# Fitting a nanobody to a Streptomyces oxidoreductase

This site on a Streptomyces oxidoreductase mixes acidic and basic side chains with leucines, prolines and exposed backbone, spread over helices, strands and loops. The chemical problem for a nanobody (VHH) is to cover the nonpolar patches while finding partners for the polar groups it takes away from water. Every structure and outcome here is a computational prediction, not a laboratory measurement.

Target sequence, possibly one domain of the enzyme: MSYPYELGGEALWDAGYHSGRLYASLARGAAESVGLPTGLTETPHGSCDIDLPTFRAFVQGLYARYSSTSHPVTHGLARGLLVTSLVLLERAGAPLTLKPEHEEALGEEKTAFAHAMGDGEQGRSLG

Starting nanobody: QVQLQESGGGLVQAGGSLRLSCAASGNPFDTRIMGWYRQAPGKEREFVAAIAYDGQTAYADSVKGRFTISRDNAKNTVYLQMNSLKPEDTAVYYCASFRGKYWGQGTQVTVSS

Predicted structure:
Amino acid sequence: MSYPYELGGEALWDAGYHSGRLYASLARGAAESVGLPTGLTETPHGSCDIDLPTFRAFVQGLYARYSSTSHPVTHGLARGLLVTSLVLLERAGAPLTLKPEHEEALGEEKTAFAHAMGDGEQGRSLG
Amino acid sequence: QVQLQESGGGLVQAGGSLRLSCAASGNPFDTRIMGWYRQAPGKEREFVAAIAYDGQTAYADSVKGRFTISRDNAKNTVYLQMNSLKPEDTAVYYCASFRGKYWGQGTQVTVSS
């Protein structure tokens, strides 16, 4: 069972049902904190549509919050959501430019998450 | 297989305008998300703009308000209208397909002061 994240009919992440719904819930929670809408809309078919300009601005807000502190608990709570979002933006062809220290700090996790999120080809990837 | 052909680059004075085109041929499912990237000498390639098949767009902060990406799905062609050009916009501009799988050969844009 899957929960695909789609942009313009293109599945950027064919998520496993539990992981996909967890990400959506975490993003909704973070939207209140960063003061921006997520750009993510659950469809009646159990998928999530991405509004690209809104989602990109939301991820910029997540990154700004991450960048504004070095508190280890805050970073730990935020990293999974931020890294997943960065992978989605890269797959949307609209990556963010991060500070060099954050590119270094997040690089391994981003690679691991991209692998776990599959290559974006429908129905064949890890959940 | 997809082939991407850029055109429209050239030399232009600061404050001027230029319109780039990218004609795509081949598998239409590999061209549903398209974008423009650029690379200045000695720098890494950077994102400029992206457009999805349904017309949704995203822009790098450095070009927002000055550049406009658009597409004609009937012609499978993506455009980049560049206004208020600055010397900092000087670069080779590349058209790219979904996830950077296919790239054009690039077109040079030079903005003189």

Residues are numbered sequentially along each chain, without an antibody numbering scheme. In the starting model, the binder's CDR3 meets the target strand containing Glu10 to Leu12, and its CDR2 lies near target Leu7 and Leu52. Binder Ile33, in CDR1, reaches target Leu7, Glu10 and Ala92, while framework residues Tyr37 and Phe47 face the target loop around Gly93. Each candidate is made from the best design so far and compared with it.

## CDR3 and the target strand around Ala11

The first candidate carries R99F, and predicted affinity falls sharply. Binder Arg99, in CDR3, hydrogen-bonds to the backbone of target Ala11, Leu12, Asp119 and Gly120, and lies against Gly120 and the similarly charged Arg91. Phenylalanine's ring cannot donate those hydrogen bonds, which may be why the variant has no reliable placement on the target.

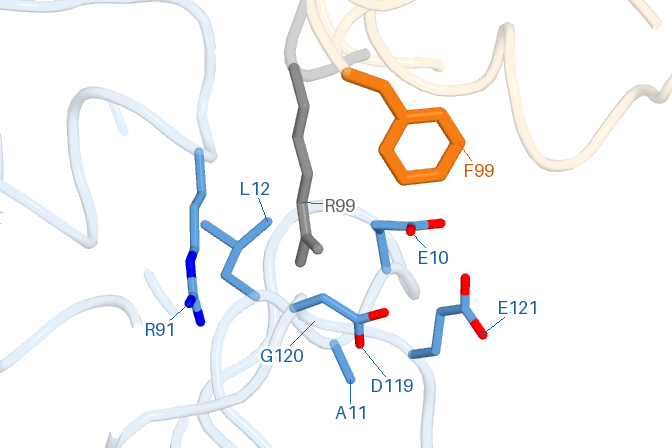
R99F overlaid on the earlier pose near target Ala11, Leu12 and Arg91, with the old side chain gray, the new one orange and target residues blue. Throughout, dashed lines are the polar contacts of just the one model drawn; the text counts only contacts that most of the models share.

R99G also scores far below the starting design. Glycine removes the side chain altogether, and the binding orientation becomes uncertain. Excess bulk therefore seems insufficient to explain the phenylalanine result: arginine appears to supply something useful.

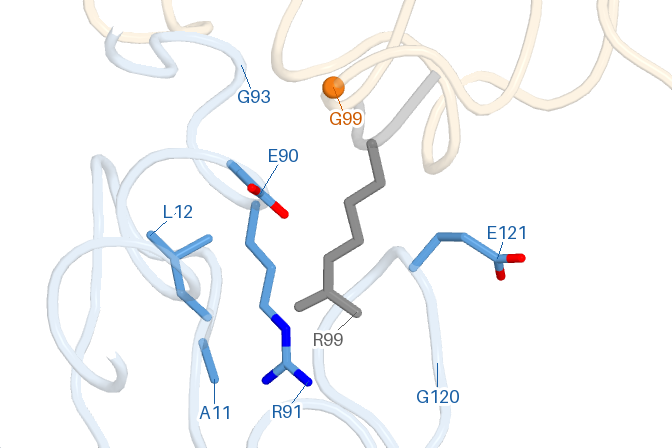
R99G with target Ala11, Leu12, Arg91 and Gly120.

R99H is predicted to weaken binding greatly, again leaving no dependable model of the complex. Histidine can donate hydrogen bonds, but it is shorter than arginine and mostly uncharged at neutral pH. It probably cannot reach the same backbone groups.

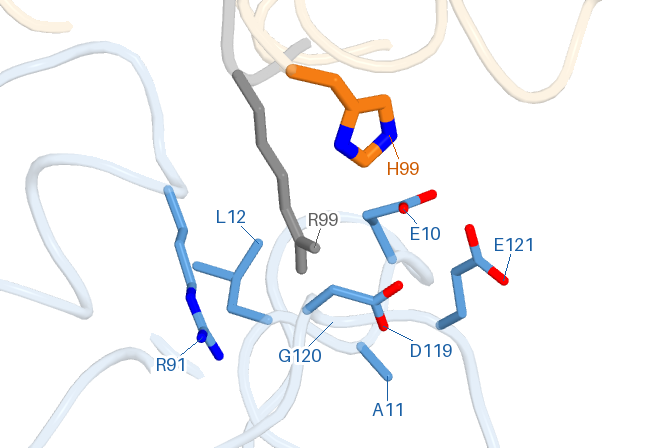
R99H on the earlier pose, near target Ala11, Leu12, Asp119 and Gly120.

The pair R32T+F98E is computed to be strongly unfavorable. Binder Arg32, in CDR1, only grazes target Gly8 and Glu10, while Phe98, in CDR3, rests on Glu10 and Leu12. The variant cannot be placed with confidence. Removing a positive charge and adding a negative one near Glu10 could cause repulsion, and an aromatic surface is lost too, but the two replacements cannot be judged separately.

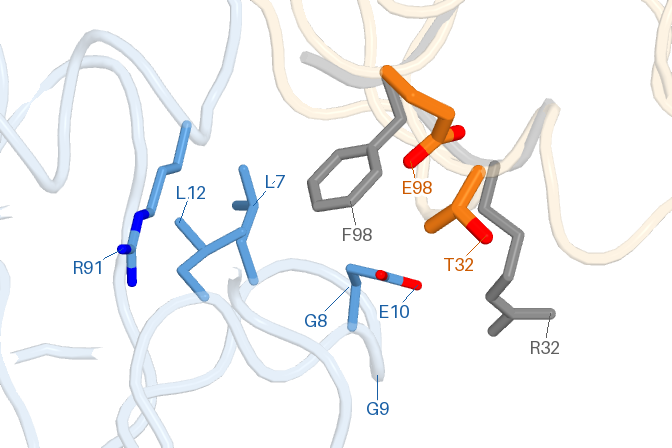
R32T+F98E on the earlier pose, beside target Gly8, Glu10 and Leu12.

With F98Y, predicted affinity rises. Where phenylalanine lies against target Glu10 and Leu12, tyrosine contacts Glu121 and hydrogen-bonds to it. Keeping the ring while adding a hydroxyl plausibly suits this acidic neighborhood, even though binder Arg99 loses its bond to the Leu12 backbone. This candidate becomes the best design so far.

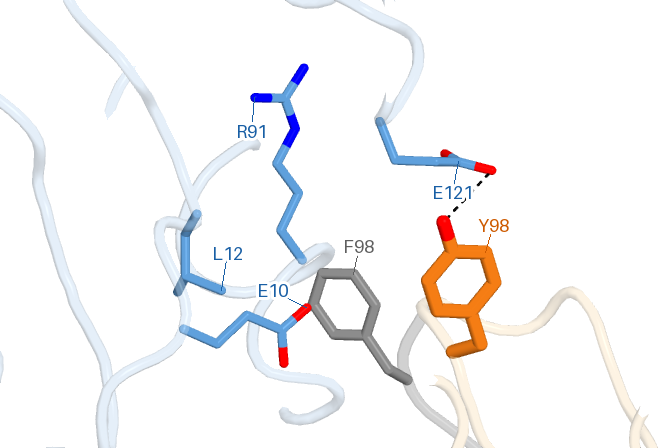
F98Y among target Glu10, Leu12, Arg91 and Glu121.

R99K scores far below that new design. In the Tyr98 background, Arg99 bonds to the target's Ala11 backbone and rests against Arg91; with lysine, no trustworthy arrangement emerges. Since the positive charge is retained, the likely requirement is arginine's flat guanidinium group, with its reach and spread of hydrogen-bond donors.

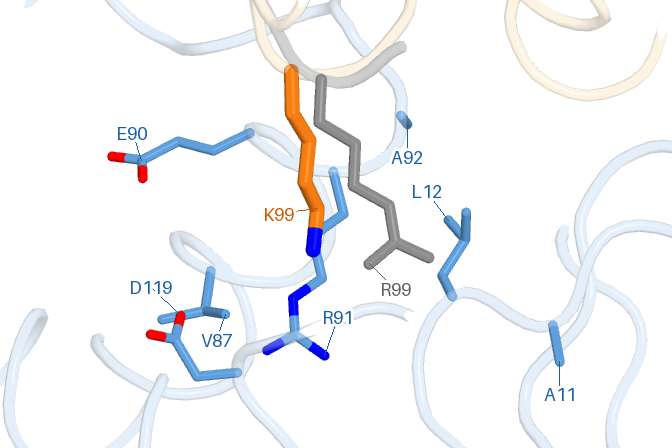
R99K on the earlier pose, near target Ala11, Glu90 and Arg91.

Y98W brings a steep fall in predicted affinity. Tyrosine's contact and hydrogen bond with target Glu121 give way to an uncertain complex. Tryptophan is wider and holds its donor in a different place, so it may not fit where the smaller phenylalanine and tyrosine rings do. Tyr98 stays.

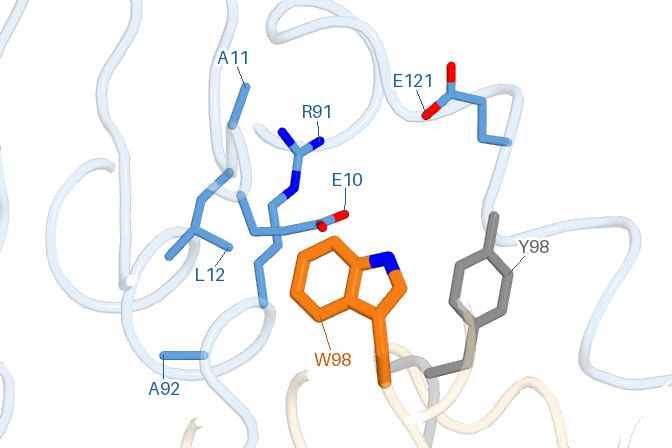
Y98W with target Glu10, Leu12, Arg91 and Glu121.

## CDR1, position 100 and the target loop around Gly93

F29S+G100M is predicted to strengthen binding. Neither binder Phe29, in CDR1, nor Gly100, in CDR3, has a persistent target contact. Ser29 now just brushes target Arg124, while Met100 settles against Glu90, Gly93 and Pro95. A flexible, nonpolar chain suits a surface of proline and glycine, making methionine a plausible contributor, although the comparison does not isolate it. Both replacements are carried forward.

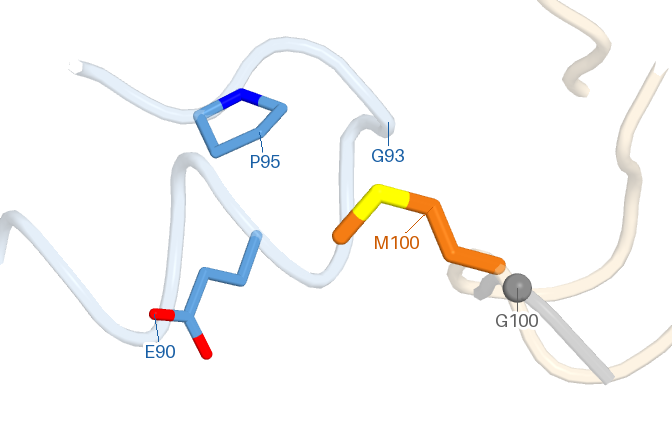
G100M beside target Glu90, Gly93 and Pro95.

D30Y+M100V scores below the best design so far. Binder Asp30, in CDR1, forms a salt bridge with target Arg124, whereas Tyr30 finds no lasting partner. The shorter Val100 only skims target Glu90 and Gly93 and no longer reaches Pro95, which binder Tyr37 now contacts. Either replacement, or both, could account for the decline.

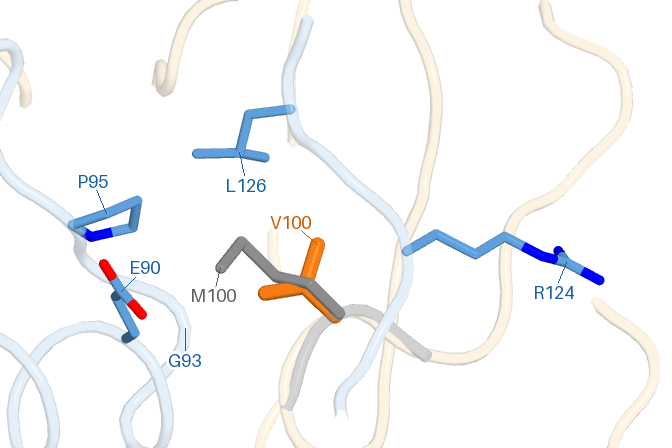
M100V with target Glu90, Gly93, Pro95 and Arg124.

## CDR2 beside the target helix at Leu52

Under A58L, predicted affinity drops a long way. Binder Ala58, in CDR2, sets its methyl group against target Leu52. Leucine is equally suited to a nonpolar neighbor in chemical terms, yet the variant has no well-defined binding position. The space probably accommodates a methyl group and little more.

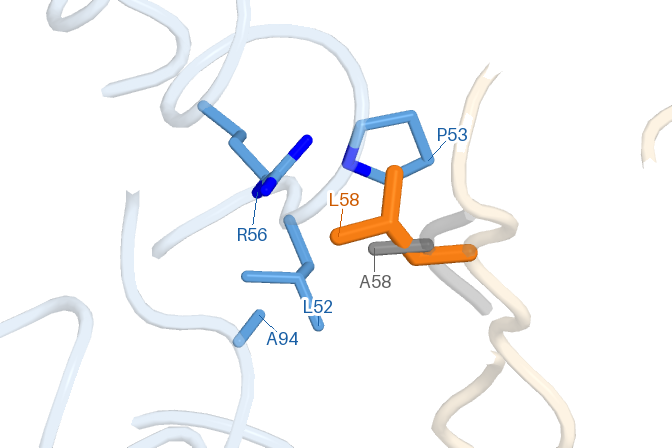
A58L near target Leu52, Pro53, Arg56 and Ala94.

## Positions 100 and 30

M100F is computed to be highly unfavorable. Methionine's contacts with target Glu90, Gly93 and Pro95 disappear, and phenylalanine establishes no steady ones of its own. Binder Tyr37 again picks up Pro95, evidently without making up the loss. Hydrophobicity alone seems inadequate here: a rigid ring may be unable to follow the surface as methionine does.

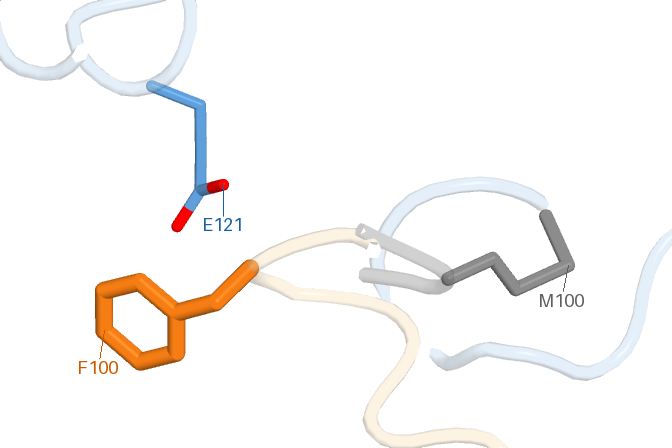
M100F with target Glu121, the old binder overlaid on the new pose.

Predicted affinity rises with D30R, which joins the best design so far. Binder Asp30 gives up its salt bridge to target Arg124, and Arg30 has no consistent contact, so the contacts do not explain the gain. Longer-range attraction to the target's acidic residues is one possibility. The salt bridge appears dispensable, which makes its loss a less convincing explanation for D30Y+M100V.

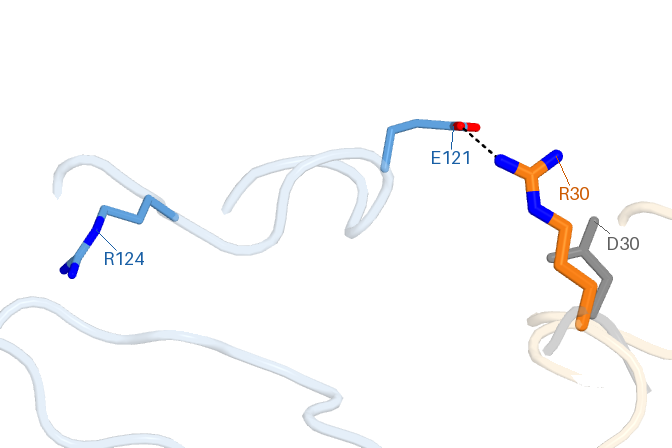
D30R with target Glu121 and Arg124.

## Across the three CDR loops

T57K leaves predicted affinity about level. Binder Thr57, in CDR2, sits at the fringe of target Leu52 and Pro53, and lysine makes the same glancing contact. The added length and charge probably extend into solvent. Threonine is kept.

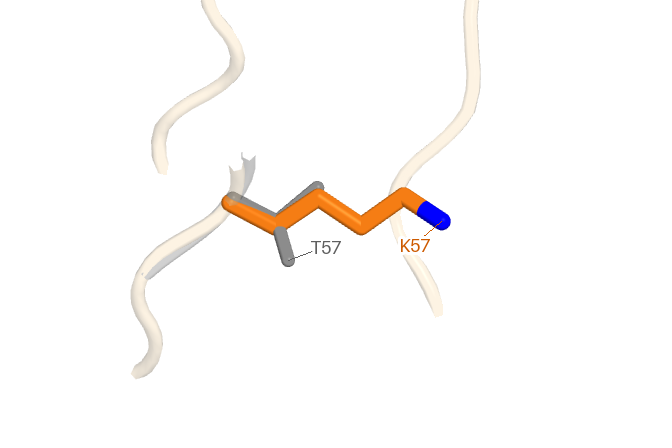
T57K, with no target residue close enough to be drawn.

I33L scores about the same as the best design so far. In this design, binder Ile33 of CDR1 contacts target Leu7 and Ala92. Leucine keeps these and adds Glu10, while binder Tyr98 regains contact with Glu121. The two isomers seem to cover this largely nonpolar patch equally well, and the extra contacts bring no clear benefit. Ile33 remains.

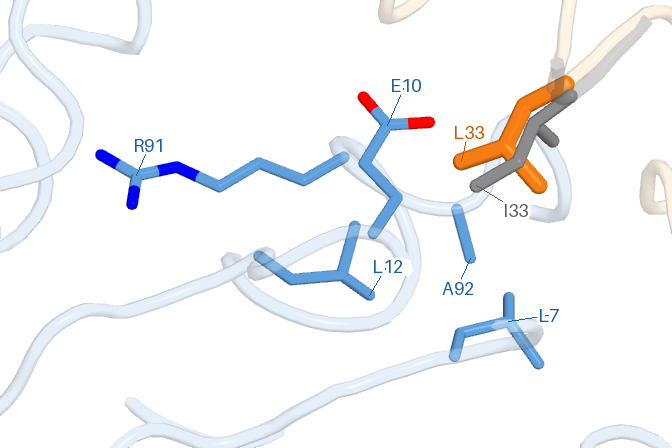
I33L among target Leu7, Glu10 and Ala92.

R99E is predicted to weaken binding severely. Glutamate still lies against target Arg91 and replaces a like-charge pairing with an opposite charge, but it loses arginine's hydrogen bond to the Ala11 backbone. A carboxylate cannot donate to a backbone carbonyl. Together with the other replacements at binder position 99, this suggests that arginine's shape and hydrogen bonding outweigh any repulsion from Arg91.

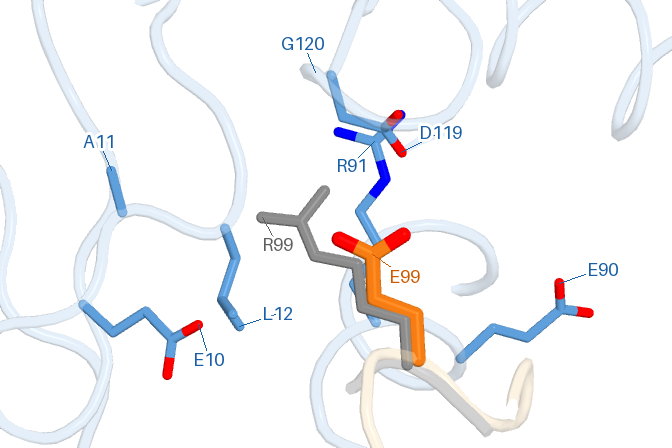
R99E near target Ala11, Glu90, Arg91 and Asp119.

T57R is computed to be roughly neutral and is not adopted. Like threonine and lysine, arginine at this binder position makes only marginal contact with target Leu52 and Pro53. Adding positive charge to the nanobody is thus no general route to a predicted gain.

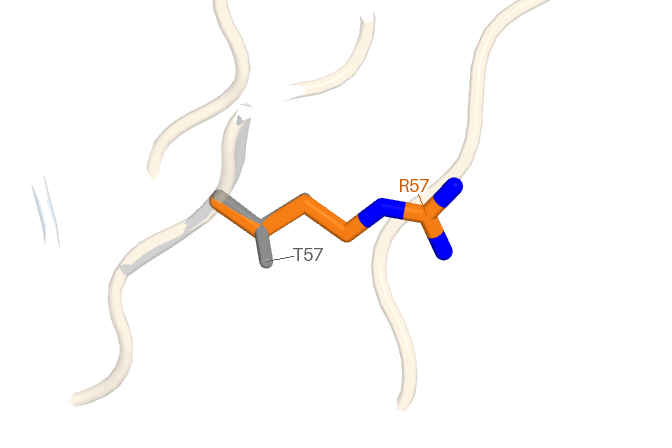
T57R, with no target residue near enough to appear.

A50V+Q56W scores far below the best design so far. Both positions are in the binder's CDR2: Ala50 lightly touches target Ala92, Gly93 and Ala94, while Gln56 hydrogen-bonds to the backbone of Ile50 and Leu52. The variant's docking is unresolved. Valine may crowd the target loop, and tryptophan cannot reproduce glutamine's compact donor and acceptor pair, but neither can be singled out.

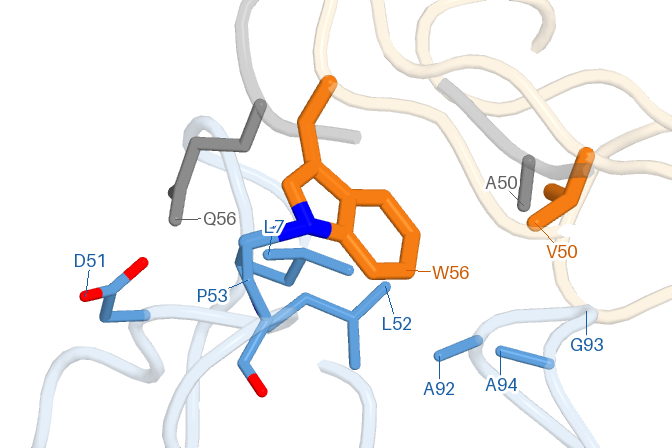
A50V+Q56W with target Leu52, Pro53, Ala92, Gly93 and Ala94.

With A58F, predicted affinity falls heavily. The binder's small alanine against target Leu52 becomes a large ring, and no credible complex is obtained. That matches the leucine result and supports a tight size limit at position 58.

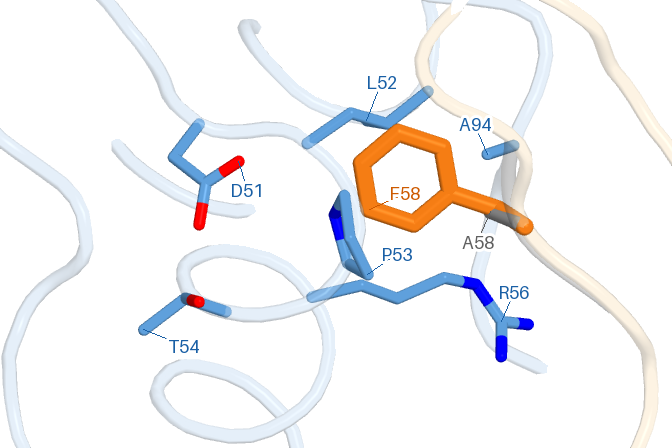
A58F on the earlier pose, near target Leu52, Pro53, Arg56 and Ala94.

## What the target wants from a binder

The best design overall carries F29S+D30R+F98Y+G100M. It scores far above the starting nanobody, and its interface is predicted with confidence.

Final nanobody: QVQLQESGGGLVQAGGSLRLSCAASGNPSRTRIMGWYRQAPGKEREFVAAIAYDGQTAYADSVKGRFTISRDNAKNTVYLQMNSLKPEDTAVYYCASYRMKYWGQGTQVTVSS

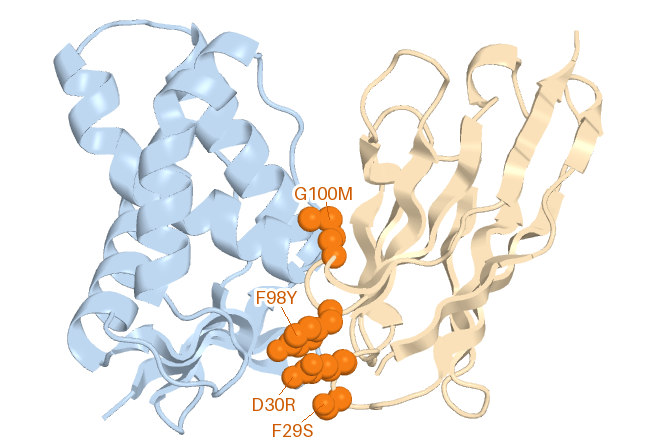
The final complex, with the target pale blue, the binder pale orange and side chains that differ from the start shown as orange spheres.

The predictions favor arginine at binder position 99, bonded to the target's Ala11 backbone; even lysine is a poor substitute. They prefer tyrosine at 98, although its hydrogen bond to target Glu121 does not persist in the final model. At 100 they favor a long, flexible methionine across target Glu90, Gly93 and Pro95. Ser29 accompanies that methionine without a separate test, and Arg30 is preferred to aspartate despite having no steady partner.

Elsewhere, the modelled interface relies on a small Ala58 against target Leu52 and isoleucine or leucine at 33 against Leu7 and Ala92. Binder Gln56 bonds to the backbone of target Ile50 and Leu52, and Tyr37 to that of Gly93. Binder Phe47 covers target Arg56 and Gly93 to Pro95, Ala52 and Asp54 meet Leu7 and Gly8, and the Tyr59 backbone bonds to Arg56. These residues are not varied individually, so their side-chain preferences remain open. Position 57 tolerates long basic side chains without benefit.

The predictions argue against replacing Arg99, enlarging Ala58, or placing tryptophan at 98 or phenylalanine at 100. They also disfavor the pairs R32T+F98E, D30Y+M100V and A50V+Q56W. Overall, they favor preserving hydrogen bonds to the target's backbone and matching side-chain shape to the available space over simply adding bulk or pairing opposite charges.